# Substitutions in a minibinder against an HTH MarR-type domain-containing protein

Target sequence: MWLSDDEQRVWRTYLSMSAALQTEMNRQLQRDCGLSLADYDVLVALDEQDACRVNELGERLGWEQSRLSHQLRRMQSRELIAKRGAGEDRRGATVSLTAAGRAALAAAAPGHVTLVRDVVFAGVGPTQRRALERWMTQVLGRLRDVAGDA

Starting binder, 92 residues: MSRKERIRIQLERNEALLQEFAAVFQRHKASGDEDEKDDLIDAMEAILDRLGLGNPPFVVNGLFRIAKHPNDKDLQAFLDFLRAYLRIIVEN

The site on the target is mostly helical. It includes R12, L15, S16, A19, Q22, T23 and N26, then L37 and D41, the G62–W63–E64 loop beside L61, and a basic stretch carrying S66, R67, H70, R73 and R74. The binder meets it with helix 2, the following loop, and helices 3 and 4.

Every structure and outcome here is computed, not measured. Each step makes two substitutions in the template, meaning the best design so far, and is compared with it.

## Step 1: D42N and F64V

Binder D42, in helix 2, hydrogen-bonds to target H70 and forms a salt bridge with R74. Binder F64, in helix 3, rests against target S66, R67 and H70.

Predicted affinity falls sharply, and no reliable bound structure emerges. Removing a negative charge and an aromatic ring probably undermines the grip around target H70, though their effects can't be separated.

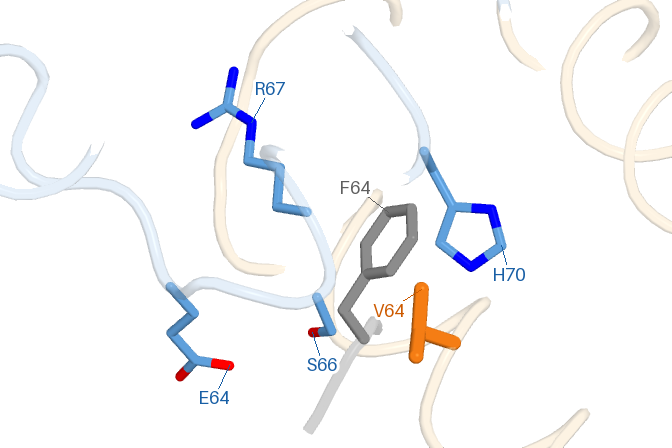
Binder F64V near target E64, S66, R67 and H70, with the old side chain gray, the new one orange and target residues blue. Only one of the repeated predictions is pictured each time, with dashes for its possible hydrogen bonds; the discussion ignores those that don't recur across predictions.

## Step 2: E45D and N92Q

Binder E45, in helix 2, also pairs with target R74, while the C-terminal N92 lies against target R12 and S16.

Predicted affinity stays about level, so the template stands. D45 makes no lasting contact, and Q92 hydrogen-bonds to target T13 while still touching S16. Either the E45 salt bridge is dispensable or the new hydrogen bond offsets its loss.

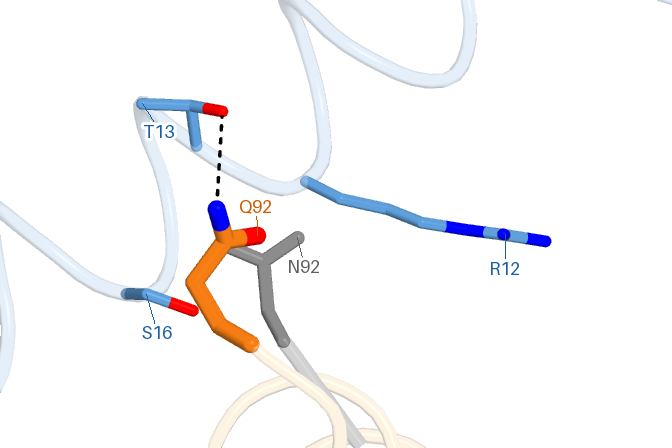
Binder N92Q with target R12, T13 and S16.

## Step 3: D42F and N61R

Binder D42, the partner of target H70 and R74, changes along with N61 in helix 3. That asparagine hydrogen-bonds to the backbone of target G62 and E64 and nestles against W63 and E64.

The modelled interaction gets much weaker, with no trustworthy placement of the binder. Both new residues are bulky, and trading an acid for a ring while adding arginine likely suits this basic surface poorly.

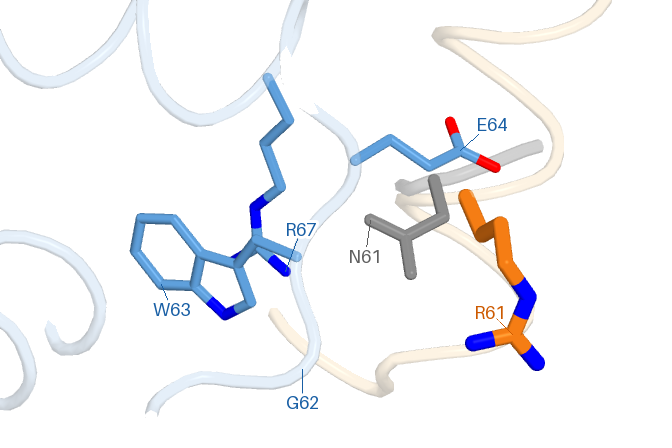
Binder N61R with target G62, W63, E64 and R67.

## Step 4: E45P and Y85W

Binder E45 pairs with target R74, and Y85, in helix 4, leans on target L15.

Predicted affinity falls. W85 still touches L15, but P45 has no stable partner. Binder D39 picks up target R74, D49 bonds to N26, and G54 replaces G52 at T23, while N55 leaves Q22 and N26. Proline may distort helix 2 and shift the following loop.

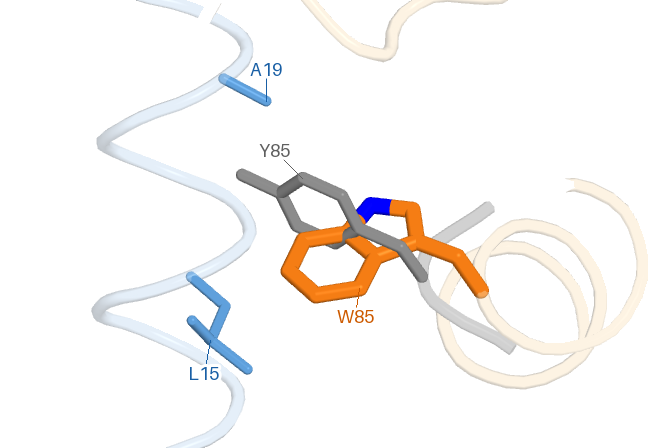
Binder Y85W with target L15 and A19.

## Step 5: F64H and Y85F

Two binder rings change: F64, against target S66, R67 and H70, and Y85, against target L15.

The modelled interaction gets weaker. Both new rings keep the same neighbours, so the contacts offer no explanation. Histidine's greater polarity or the missing tyrosine hydroxyl could be responsible.

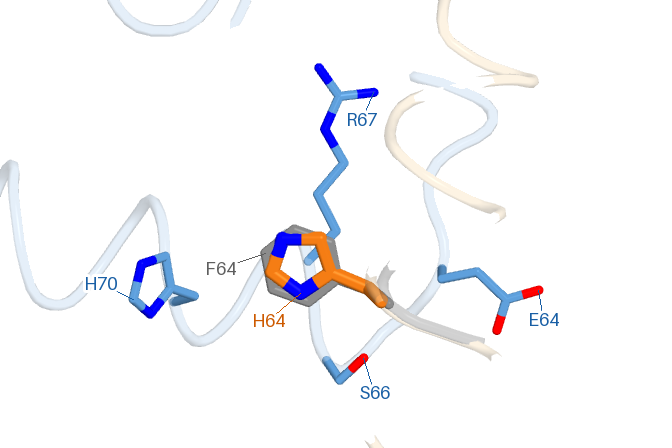
Binder F64H with target E64, S66, R67 and H70.

## Step 6: I41H and G52F

Binder I41, in helix 2, sits against target H70. G52, in the loop, hydrogen-bonds through its backbone to target T23.

Predicted affinity falls steeply, and the complex can't be modelled with confidence. The loop may need glycine's flexibility or small size, and histidine may fit poorly where isoleucine provided a nonpolar surface.

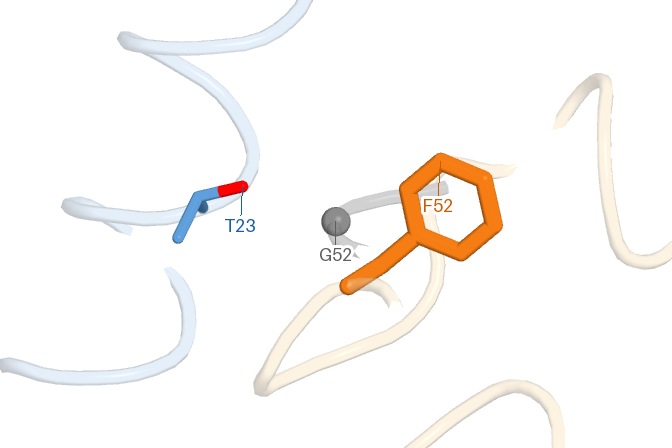
Binder G52F with target T23.

## Step 7: V60E and I89T

Binder V60, in helix 3, touches target R67, and I89, in helix 4, covers target A19.

The result is a much weaker modelled interaction. E60 lies against R67 without forming a salt bridge, and T89 only grazes target L15 and S16. Binder G52 also loses target T23, and N92 loses S16. Making both hydrophobic positions polar probably loosens the fit.

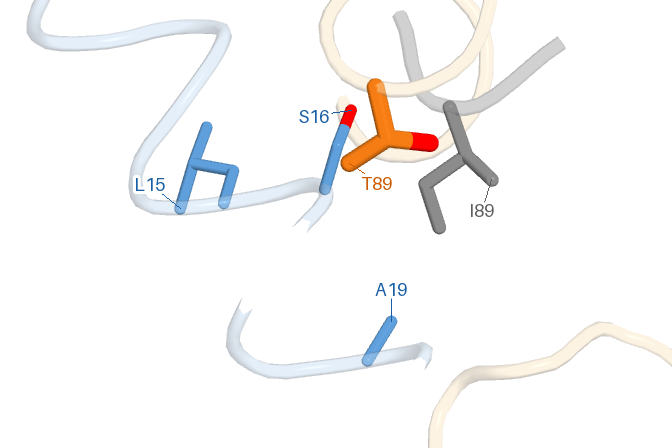
Binder I89T with target L15, S16 and A19.

## Step 8: D38S and P56H

Binder D38, in helix 2, contacts target H70 and forms a salt bridge with R73. P56, in the loop, just brushes target Q22.

Predicted affinity is essentially unchanged, and neither substitution is kept. S38 has only a light contact with target H70, as H56 does with S18 and A19. The R73 salt bridge therefore seems to contribute little.

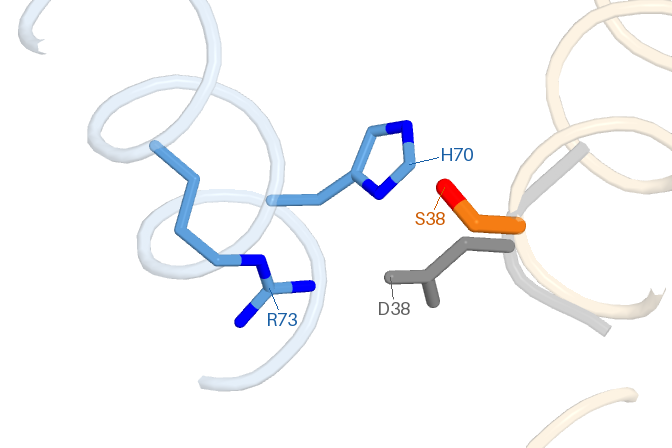
Binder D38S with target H70 and R73.

## Step 9: V60L and N61D

Binder V60 touches target R67, while N61 bonds to the target backbone at G62 and E64.

Here predicted affinity falls. L60 keeps the R67 contact. D61 gains a salt bridge with R67 and stays against W63 and E64, but loses the bond to G62. Binder N55 also leaves target Q22 and N26, and N92 leaves S16. Aspartate lacks asparagine's side-chain hydrogen-bond donor, which may matter more than the new charge pair.

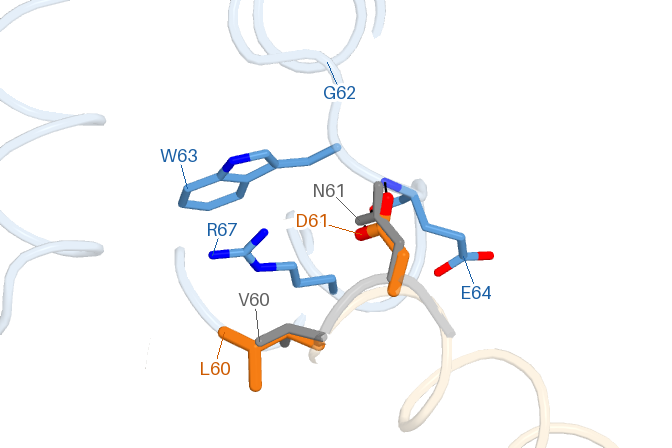
Binder N61D and V60L with target G62, W63, E64 and R67.

## Step 10: P57Y and I89H

Binder P57, early in helix 3, lightly touches target Q22, G62, W63 and R67. Binder I89 covers target A19.

The modelled interaction gets far weaker. Y57 hydrogen-bonds to target Q22 through its own backbone, bonds to the G62 backbone and lies against G62 and W63, while binder P56 reaches A19. However, H89 has no lasting contact, and binder N55, I88 and N92 lose target L37, L15 and S16 respectively. Helix 4 seems to lift away, which either substitution could cause.

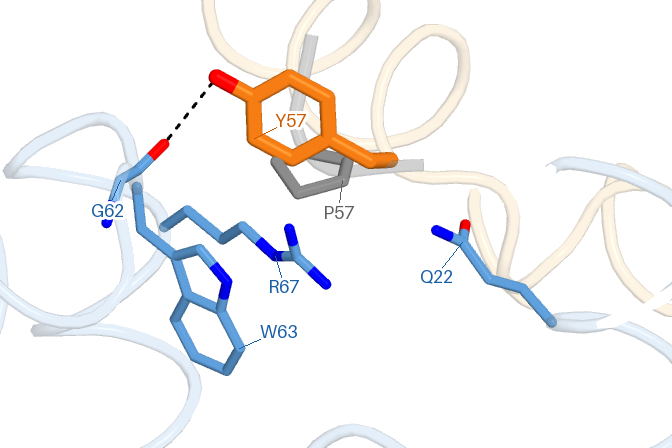
Binder P57Y with target Q22, G62, W63 and R67.

## Step 11: N61G and F64M

Both positions are in binder helix 3, where N61 holds the target's G62–E64 loop and F64 meets target S66, R67 and H70.

A large fall in predicted affinity follows, with no dependable binding mode. Glycine removes the amide and can destabilize helices, and flexible methionine may be a poor stand-in for a flat ring.

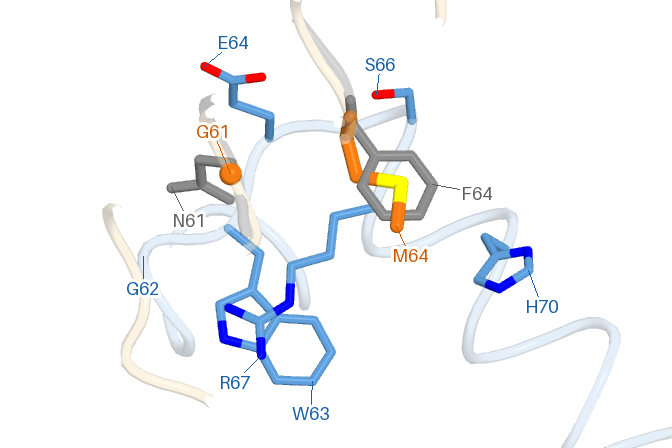
Binder F64M and N61G with target G62, W63, E64, S66, R67 and H70.

## Step 12: E45M and N61S

Binder E45 pairs with target R74, and N61 bonds to the backbone of the target loop.

The modelled interaction weakens. M45 finds no regular partner, S61 only skims target E64, and binder N55 loses target N26. Serine is probably too short to reproduce asparagine's hydrogen bonds, though losing the acid at 45 may contribute.

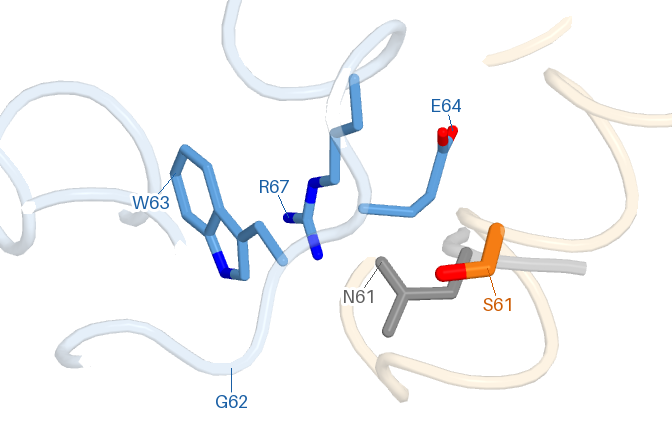
Binder N61S with target G62, W63, E64 and R67.

## Step 13: E45D and N61V

The same binder positions change: E45, facing target R74, and N61, facing target G62, W63 and E64.

Predicted affinity falls a long way, leaving no convincing complex. Since E45D was tolerated in step 2, suspicion rests on valine, whose branched side chain cannot hydrogen-bond to the target backbone.

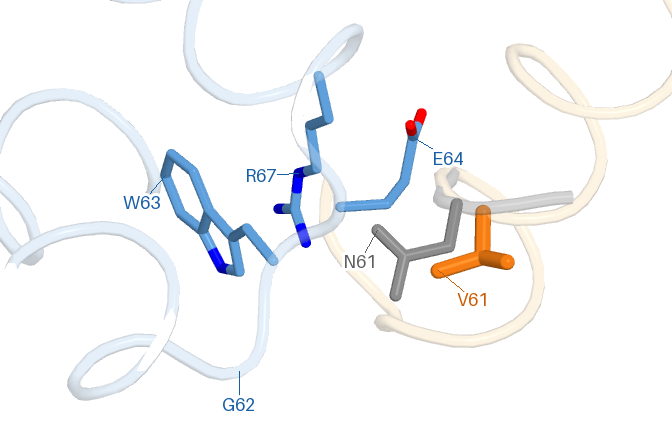
Binder N61V with target G62, W63, E64 and R67.

## Step 14: N55S and P57D

Binder N55, in the loop, lies against target Q22, N26 and L37. P57 makes only glancing contacts with target Q22, G62, W63 and R67.

Predicted affinity rises sharply, and this design becomes the template. S55 retains just the Q22 contact. D57 hydrogen-bonds to target W63 and forms a salt bridge with R67, which plausibly outweighs sitting near the like charge of target D41. The smaller serine may also help the loop settle.

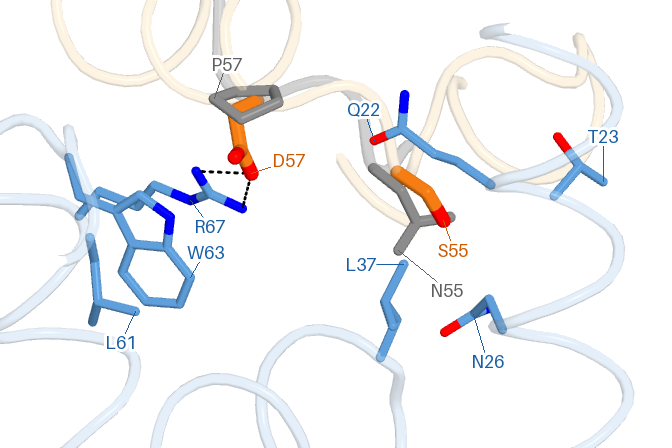
Binder N55S and P57D with target Q22, T23, N26, L37, L61, W63 and R67.

## Step 15: D49H and K68D

Neither binder D49, in helix 2, nor K68, in helix 3, has a consistent contact with the target.

The modelled interaction gets stronger, and both substitutions join the template. H49 brushes target N26, and D68 hydrogen-bonds to target S66 despite the nearby negative charge of E64. That bond may explain the gain, as may removing a lysine near a basic surface.

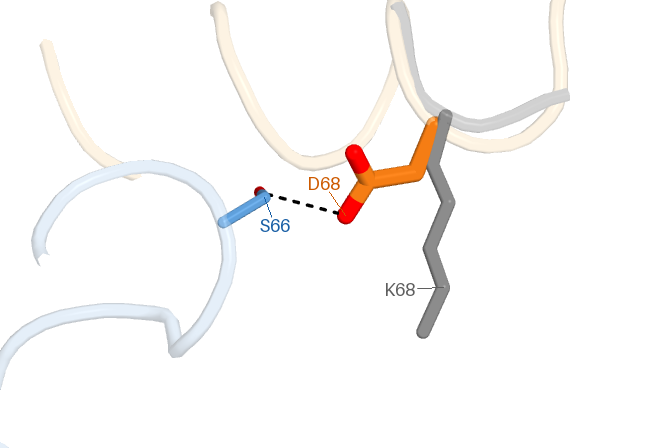
Binder K68D with target S66.

## Step 16: E45M and D57Y

Binder E45 pairs with target R74. D57 bonds to target W63 and pairs with R67, close to target D41.

Predicted affinity falls, so the template is retained. M45 grazes target H70 and Y57 grazes Q22 and R67, while binder D39 takes up R74. With that arginine still paired, losing the polar contacts of D57 looks the likelier cause.

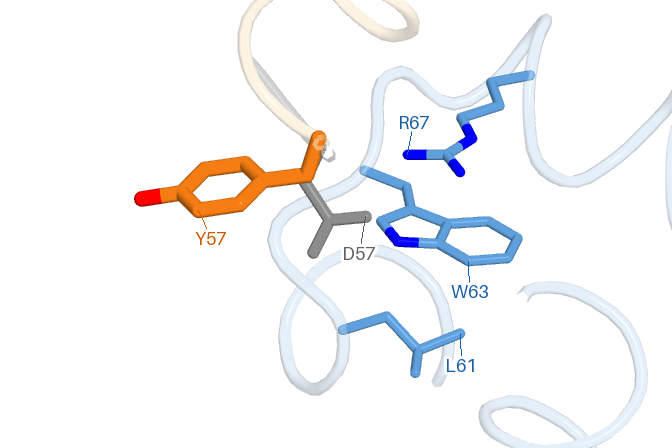
Binder D57Y with target L61, W63 and R67.

## The resulting design

The best design comes from step 15 and carries D49H, N55S, P57D and K68D. Its predicted affinity is far above the starting design's, and its interface is modelled with confidence.

Final binder: MSRKERIRIQLERNEALLQEFAAVFQRHKASGDEDEKDDLIDAMEAILHRLGLGSPDFVVNGLFRIADHPNDKDLQAFLDFLRAYLRIIVEN

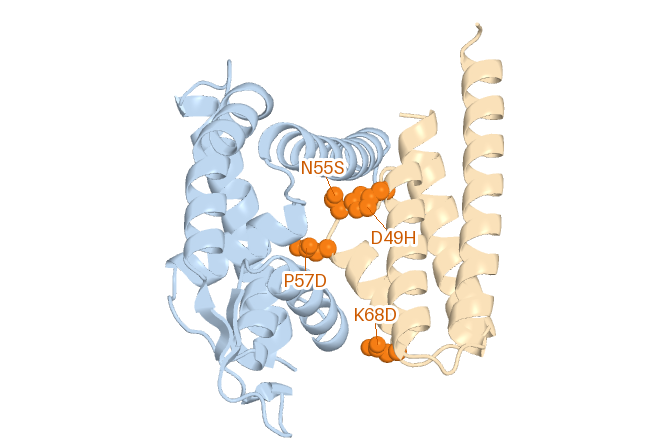
The final complex, with the target pale blue, the binder pale orange and side chains that differ from the start as orange spheres.

## What this target wants

The predictions favor acidic and hydrogen-bonding groups along the target's W63–R74 stretch, supported by nonpolar packing. Substitutions came in pairs, so individual preferences are inferred.

The central binder positions appear to be D42 for target H70 and R74, D57 for W63 and R67, N61 for the loop backbone, and F64 for the S66–R67–H70 surface. Binder D68 adds a bond to target S66, and R65 pairs with target E64.

Around these, the models favor hydrophobic I41 and V60, and a loop with G52 and a small S55. In helix 4, keep Y85 against target L15 and I88 against R12. Position 89 seems to prefer isoleucine over polar residues, although it is not among the final contacts. Positions 38, 56 and 92 look more forgiving.

Avoid replacing N61, removing the acids at 42 or 57, exchanging F64 for smaller or more flexible residues, adding bulk at 52, or putting proline within helix 2. Every design with such a change has lower predicted affinity than its template.